The target is a HicB family antitoxin of a type II toxin-antitoxin system, from Glycomyces.

Target sequence: MRYKAIAEAAPEGGWVVAVPSLKGAVTQGEDRADAEFMARDLVATILDTPVESVEITLTEVGGGGVEAVVEAWHAKEWT

Starting nanobody, numbered sequentially along its chain: DVQLVESGGGLVQPGGSLRLSCAASESISSLRRVAWYRQGPGEQRELVAVIYSNGTIFYADSVKGRFTISRDNAKNMVYLLMSNLRPEDTAVYYCNRRTGEPWGQGTQVTVSS

Backbone model:
Amino acid sequence: MRYKAIAEAAPEGGWVVAVPSLKGAVTQGEDRADAEFMARDLVATILDTPVESVEITLTEVGGGGVEAVVEAWHAKEWT
Amino acid sequence: DVQLVESGGGLVQPGGSLRLSCAASESISSLRRVAWYRQGPGEQRELVAVIYSNGTIFYADSVKGRFTISRDNAKNMVYLLMSNLRPEDTAVYYCNRRTGEPWGQGTQVTVSS
Repeated sequence: MRYKAIAEAAPEGGWVVAVPSLKGAVTQGEDRADAEFMARDLVATILDTPVESVEITLTEVGGGGVEAVVEAWHAKEWT
Repeated sequence: DVQLVESGGGLVQPGGSLRLSCAASESISSLRRVAWYRQGPGEQRELVAVIYSNGTIFYADSVKGRFTISRDNAKNMVYLLMSNLRPEDTAVYYCNRRTGEPWGQGTQVTVSS
């Protein structure tokens, strides 16, 4: 199973990462590789599947990209 | 090899509260995550909540706002505080540290009037 993830660098260091197709799936990593690992593990946990069965395509995005995904999730709750 | 043991289940009335415990045989500070799953009678196992060492927490929609997951590294414990319990929360609850590992015995939660 392949999932797209977006990651943005935090001003204080580290990365914030979201999996847009899975509502609420936001985590963080110390660097890009850790961000990918965290996203992969979270997806596997949500789906109750071995982590080895999950692939992440990680895309770095500019500031506010992860926040926009979170806002989109919240907008769906009202519509 | 880290072993996790579930406890704290019981019989409770609708609207009641319980706190489940997940006790680790070794320090949980080395574990990246601990998750709670549940399986009701005749149902598939489903994720309830997960907590990561980096502070990430996720809840299934069915329990969001009612359940709280937390960890206490000093006591090697992960807790699931369940509030406003409903009959549909009746299940055996399991904790694990990694998907694909063998499940423990679990702890039974029964919500009935």

None of these binders has been made or assayed, so every structure and every effect on binding is a prediction.

## Design 1

We begin with R32V + Y52L + F58P, which is predicted to be strongly deleterious. In the starting nanobody, our incumbent, Arg32 of CDR1 forms a salt bridge with target Asp34. In CDR2, Tyr52 lies along a target helix and hydrogen-bonds to its Asp41, Thr45 and Leu42 backbone, while binder Phe58 covers target Gly24 and Ile46. The substitutions remove a charge and two aromatic rings, and no reliable binding pose emerges.

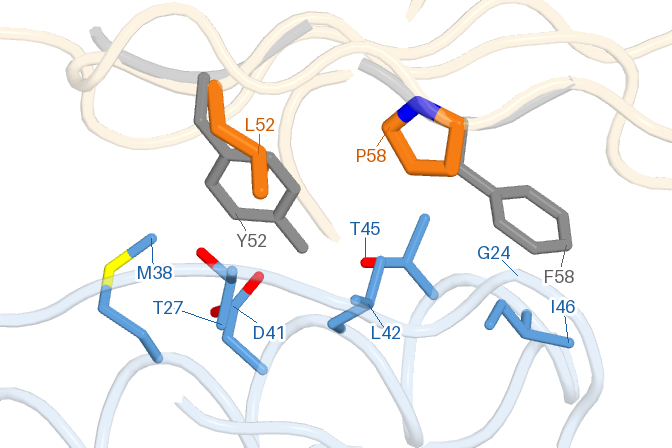
Y52L and F58P are laid onto the incumbent's pose near target Gly24, Asp41, Thr45 and Ile46, with old side chains gray, new ones orange and target residues blue. Only one of the repeated predictions is pictured each time, with dashes for its possible hydrogen bonds; only those that persist from model to model count as bonds in the text.

## Design 2

Y52W + N54A + T56Y, all in CDR2, is also predicted to be strongly deleterious. The incumbent holds a target strand through hydrogen bonds from binder Asn54 to target Gln28 and from binder Thr56 to target Thr27. The variant cannot be placed with confidence. Perhaps the larger rings crowd this region, and tryptophan cannot reproduce the bonds of the tyrosine hydroxyl.

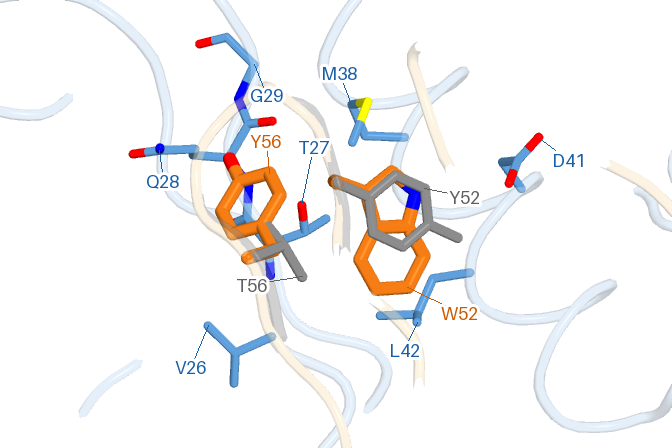
Y52W and T56Y are overlaid on the incumbent's pose beside target Thr27, Gln28, Met38 and Leu42.

## Design 3

For R32W + R33E + T99S, the predicted effect is severely deleterious. The incumbent's Arg32 and Arg33 pair with target Asp34 and Asp41 respectively, and its CDR3 Thr99 hydrogen-bonds to the backbone of target Thr49. There is no dependable new pose to inspect, but removing both positive charges and bringing a glutamate toward an aspartate plausibly turns attraction into repulsion.

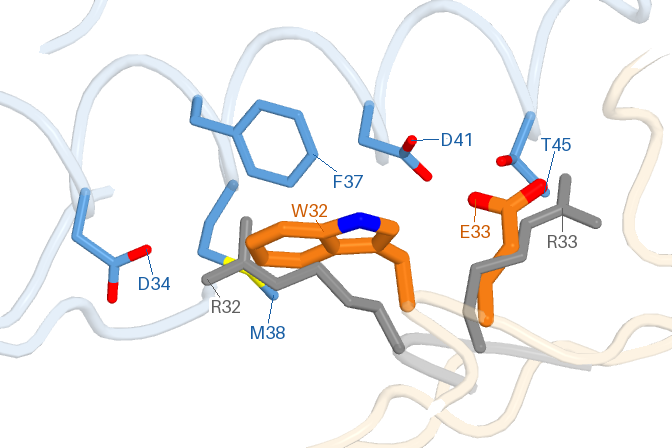
R32W and R33E appear on the incumbent's pose with target Asp34, Phe37, Asp41 and Thr45.

## Design 4

Next comes V50M + Y52S + N54Y, predicted to be highly deleterious. In the incumbent, CDR2 Val50 rests against target Thr45, and binder Tyr52 spans target Met38, Asp41 and Leu42. Serine is probably too short to cover that stretch of helix, and extra bulk on either side need not fill the same space. The variant's position remains uncertain.

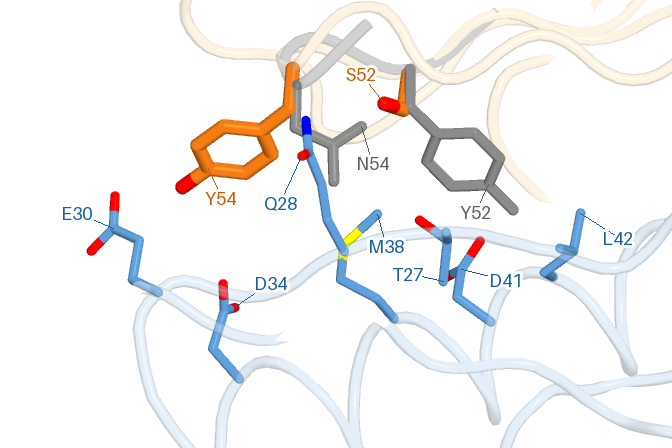
Y52S and N54Y are set on the incumbent's pose among target Thr27, Gln28, Met38 and Asp41.

## Design 5

V50H + Y52V + T99N is predicted to be deleterious by a wide margin. Binder Val50 and Tyr52 both meet target Thr45, one by packing and the other by a hydrogen bond. Histidine brings a larger polar ring to the first site, and valine offers no side-chain hydrogen bond at the second. With no settled pose, we cannot separate these effects from the CDR3 substitution.

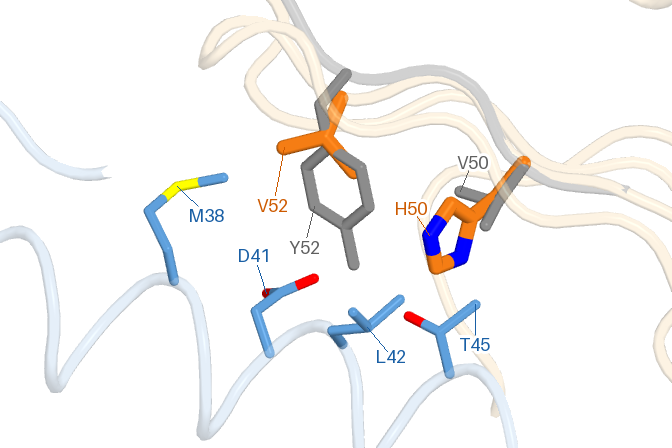
Y52V and V50H are superimposed on the incumbent's pose by target Met38, Asp41, Leu42 and Thr45.

## Design 6

With R32K + R33V + T99W, the prediction is again strongly deleterious. Lysine keeps the charge at binder position 32, but valine cannot replace Arg33's salt bridge to target Asp41 or its hydrogen bond to target Thr45. Tryptophan also needs far more room than threonine beside target Thr49. Either could explain why no convincing complex forms in the model.

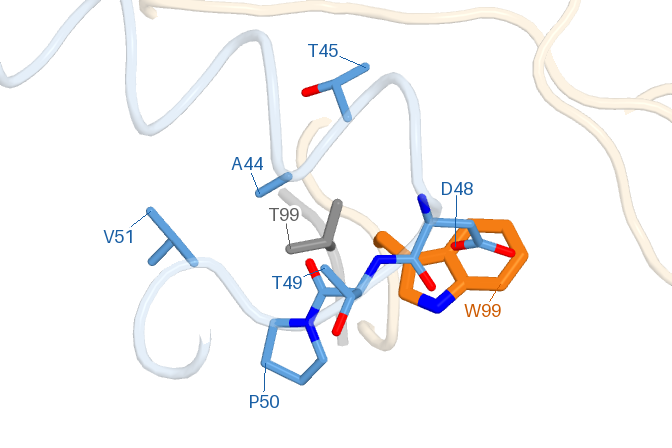
T99W is placed on the incumbent's pose next to target Ala44, Thr45, Asp48 and Thr49.

## Design 7

Y52F + T56I + F58V is predicted to be sharply deleterious. Two substitutions roughly preserve shape while deleting a hydroxyl: that of binder Tyr52, which bonds to the target helix, and that of binder Thr56, which faces target Thr27. The absence of a reliable pose suggests that these polar groups matter, although shrinking binder Phe58 beside target Ile46 may contribute too.

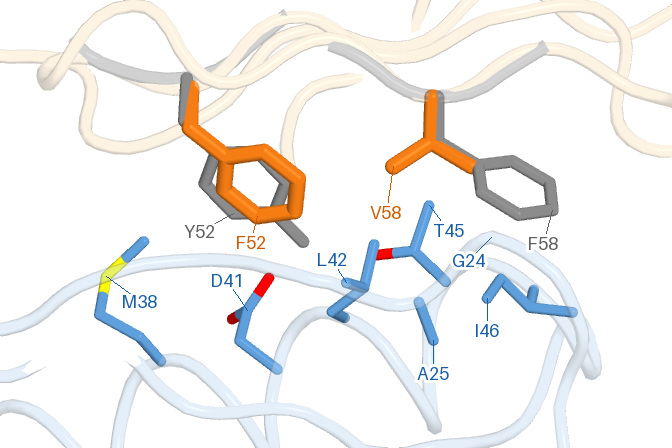
Y52F and F58V are drawn on the incumbent's pose with target Gly24, Asp41, Thr45 and Ile46.

## Design 8

Now take V50R + Y52L + F58L, whose predicted effect is heavily deleterious. A long, charged arginine replaces the compact binder valine against target Thr45. Leucines replace the rings that lay against target Met38, Leu42 and Ile46. The modelled arrangement is too uncertain to assign new contacts, but crowding at one site and lost aromatic surface at the others are reasonable suspects.

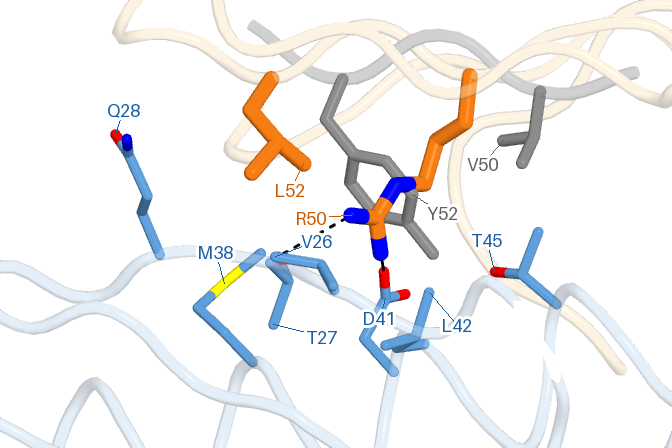
Y52L and V50R are shown with target Thr27, Met38, Asp41, Leu42 and Thr45.

## Design 9

R33H + Y52R + T99Y is predicted to be strongly deleterious. In the incumbent, Arg33 and Tyr52 both bond to target Asp41 and Thr45, so this design disturbs that network from two sides. Histidine is shorter than arginine and mostly uncharged, and an arginine at binder position 52 probably cannot pack as the tyrosine does. No trustworthy pose results.

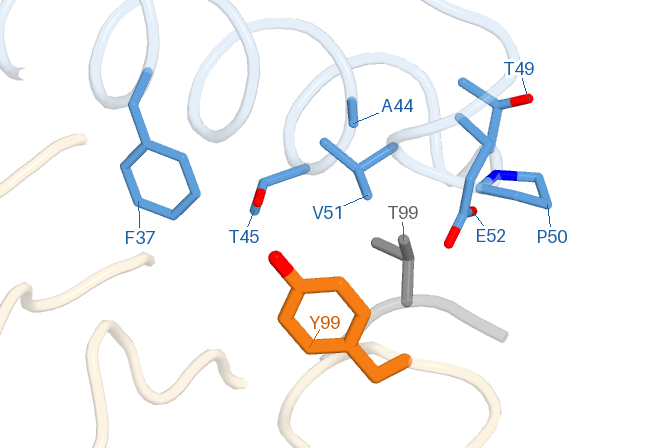
T99Y is overlaid on the incumbent's pose near target Ala44, Thr49, Pro50 and Val51.

## Design 10

The combination A35W + F58K + T99R comes out as severely deleterious in the prediction. Binder Ala35, in CDR1, only grazes target Thr45, yet tryptophan may be much larger than the gap. Lysine puts a charge where binder Phe58 met the nonpolar target Ile46, and arginine replaces the threonine bonded to the target's Thr49 backbone. The variant finds no clear placement.

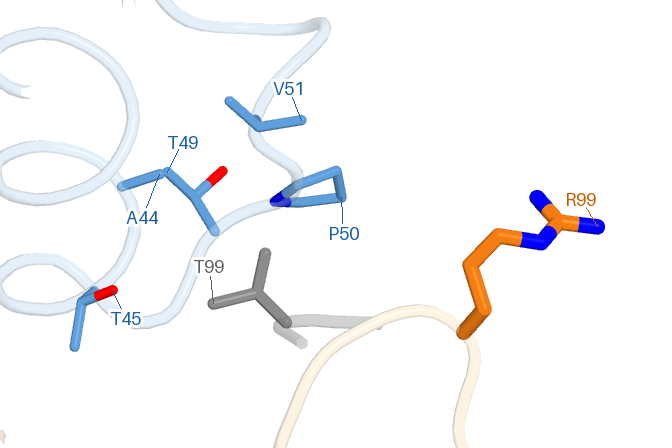
T99R is laid onto the incumbent's pose alongside target Ala44, Thr45, Thr49 and Pro50.

## Design 11

N54Q + F58Y + R98E is predicted to be beneficial. Binder Gln54 keeps asparagine's hydrogen bonds to target Gln28 and, being one methylene longer, also bonds to target Thr27 and touches target Met38. Binder Tyr58 retains phenylalanine's contacts with target Gly24 and Ile46 and extends them to Ala25 and Leu42. Both residues now reach further across the region between the target's helix and its neighbouring strand and loop.

At CDR3 position 98, neither arginine nor glutamate makes a lasting target contact. Elsewhere, binder Arg32 shifts its salt bridge from target Asp34 to Asp41. The broader CDR2 contacts are a plausible source of the gain, though no substitution is isolated. All three carry forward in the new incumbent.

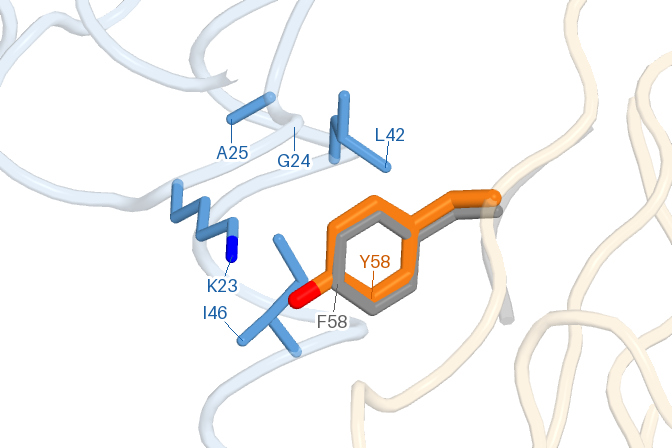
F58Y is shown with target Lys23, Gly24, Ala25, Leu42 and Ile46.

## Design 12

Against this incumbent, R33Q + Y58F + T99I is predicted to be strongly deleterious. Glutamine lacks the charge that paired binder Arg33 with target Asp41, and isoleucine removes the hydroxyl beside target Thr49. Binder position 58 reverts to the ring that made fewer contacts. Since phenylalanine was compatible with a defined pose at the start, the reversion alone seems unlikely to explain the lack of one here.

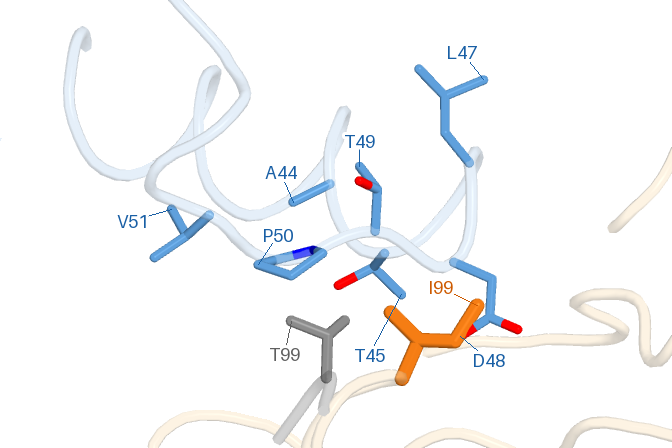
T99I sits on the incumbent's pose near target Ala44, Thr45, Asp48 and Thr49.

## Design 13

For R33L + T56Q + Y58H, we get a highly deleterious prediction. Leucine cannot form binder Arg33's salt bridge with target Asp41. Glutamine may overreach the short link from binder Thr56 to target Thr27, and histidine offers a smaller, more polar ring to target Leu42 and Ile46. These remain inferences, because the variant has no well-defined pose.

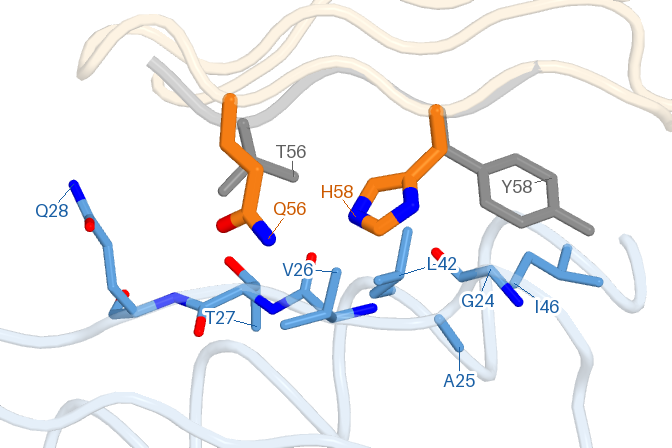
Y58H and T56Q are superimposed on the incumbent's pose by target Gly24, Thr27, Leu42 and Ile46.

## Design 14

Q54N + T56V + E101S is predicted to be deleterious, and by a large amount. Binder position 54 gives up the length that reached target Thr27 and Met38, while valine removes binder Thr56's hydroxyl. Target Thr27 may therefore lose both of its hydrogen-bonding partners, though the pose is too doubtful to confirm this. Binder Glu101, in CDR3, had no persistent target contact, so contacts cannot explain its part.

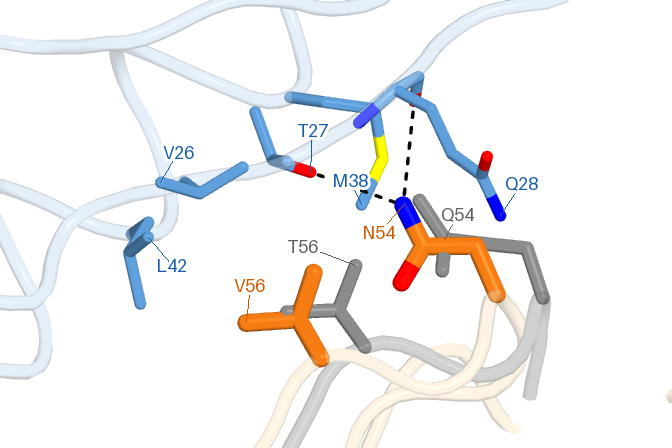
Q54N and T56V appear with target Val26, Thr27, Gln28, Met38 and Leu42.

## Design 15

Next comes R33K + A35P + T99Q, predicted to be beneficial. Binder Lys33 preserves arginine's salt bridge to target Asp41 and hydrogen bond to target Thr45. Binder Pro35 sits against that same threonine, which alanine only brushed. Binder Gln99 gives up the hydrogen bond to the backbone of target Thr49, but still lies against that residue and also reaches target Ala44.

There are apparent costs: binder Tyr52 no longer packs against target Asp41, and binder Glu98 now lies near that like charge. Closer packing along the helix may outweigh them, but the credit belongs to the set. This design becomes the incumbent, with all three substitutions kept.

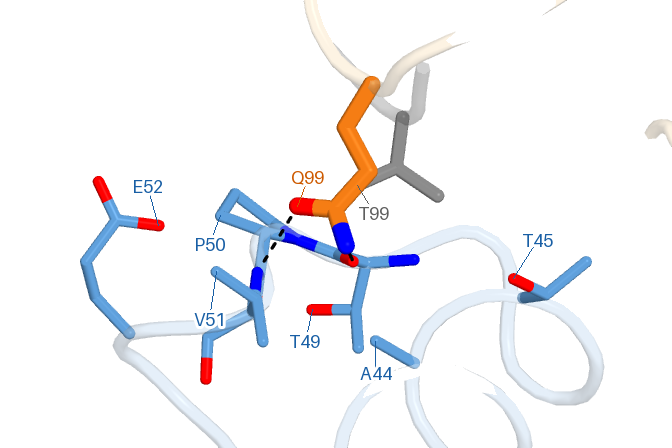
T99Q is shown beside target Ala44, Thr45, Thr49 and Pro50.

## Design 16

R32M + P35T + V50F is predicted to be strongly deleterious. Binder Met32 still touches target Phe37 and Asp41, but loses arginine's salt bridge and its contact with target Met38. Binder Thr35 hardly reaches target Thr45, whereas Phe50 adds contacts with target Leu42 and Ile46.

The changes spread further. Binder Lys33 stops packing against target Asp41, framework Tyr37 loses its hydrogen bond to the target's Thr45 backbone, and framework Arg45 loses its salt bridge to target Asp48. One reading is that the larger ring gains local contact while nudging the partners out of register.

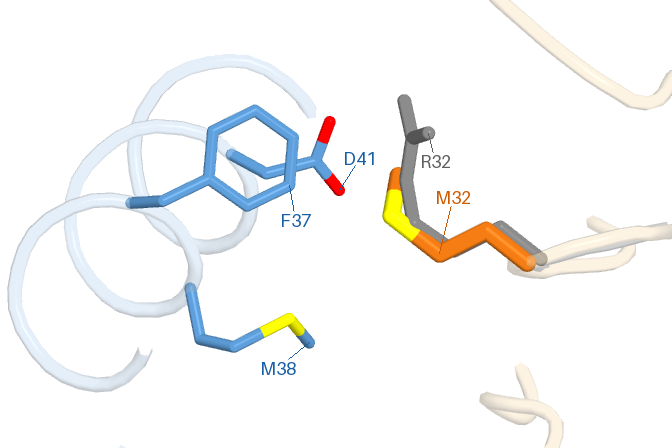
R32M is shown with target Phe37, Met38 and Asp41.

## Design 17

With Y52K + Y58L + E98K, the predicted effect is severely deleterious. Lysine at binder position 98 might relieve the repulsion from target Asp41. However, the design also replaces both CDR2 tyrosines, which share target Leu42 and between them cover target Met38, Gly24, Ala25 and Ile46. No credible pose remains, so we cannot judge the charge reversal by itself.

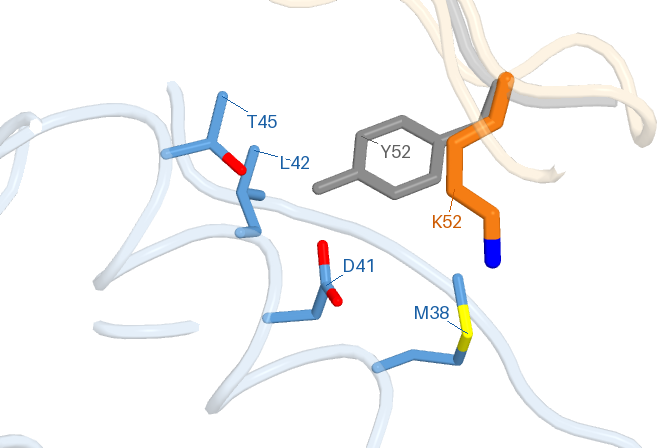
Y52K is placed on the incumbent's pose among target Met38, Asp41, Leu42 and Thr45.

## Design 18

K33R + T56V + Q99T is predicted to be highly deleterious. Binder Arg33 makes the same contacts as lysine. Binder Val56 rests against target Thr27 and Gln28 but loses the hydrogen bond to Thr27, and binder Thr99 trades target Ala44 for Asp48 while staying on Thr49.

Elsewhere, binder Arg32 loses its salt bridge to target Asp41, and target Thr45 loses both its packing with binder Pro35 and its hydrogen bond with binder Tyr52. Two reversions and a nearly shape-preserving substitution thus seem to loosen the wider network.

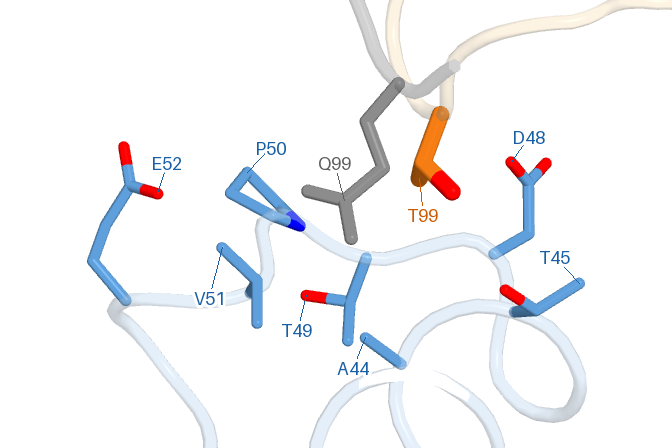
Q99T appears beside target Ala44, Thr45, Asp48 and Thr49.

## What this target wants from a binder

The overall best is design 15, which carries R33K + A35P + N54Q + F58Y + R98E + T99Q. Relative to the start, this set is predicted to be strongly beneficial, and its interface is modelled with confidence.

Final sequence: DVQLVESGGGLVQPGGSLRLSCAASESISSLRKVPWYRQGPGEQRELVAVIYSQGTIYYADSVKGRFTISRDNAKNMVYLLMSNLRPEDTAVYYCNREQGEPWGQGTQVTVSS

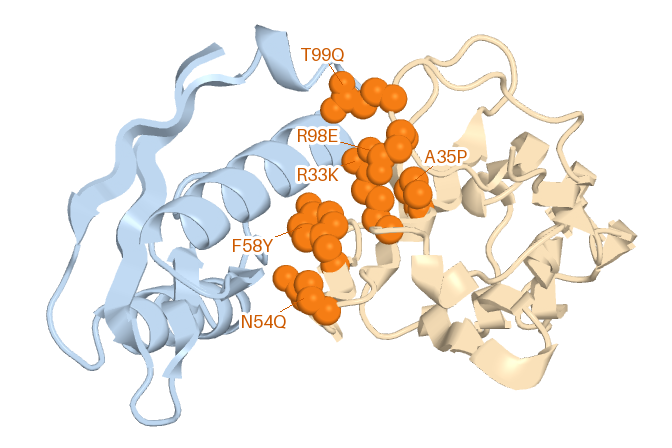
The whole final complex is shown with the target pale blue, the binder pale orange and the side chains that differ from the start as orange spheres.

The predictions favor a binder that surrounds the target helix from Phe37 to Ile46, with positive charge facing Asp41 and snug, partly polar contact around Thr45. On the binder, that means Arg32 and Lys33 for charge, compact Pro35 and Val50 for packing, and Tyr52 for both a ring and a hydroxyl.

Beside the helix, they favor binder Gln54 and Thr56 hydrogen-bonding to the target strand at Thr27 and Gln28, binder Tyr58 spanning loop and helix, and binder Gln99 against target Ala44 and Thr49. The framework, never varied here, contributes as well: Tyr37 and Leu47 meet the helix, while Arg45 and Asp61 pair with target Asp48 and Lys23 respectively.

The predictions disfavor designs that remove the positive charge at binder position 32 or 33, replace Tyr52 or Thr56, enlarge Val50, or put something smaller than phenylalanine at position 58. Because substitutions always came in threes, these preferences describe combinations, and the share of any single residue remains an inference.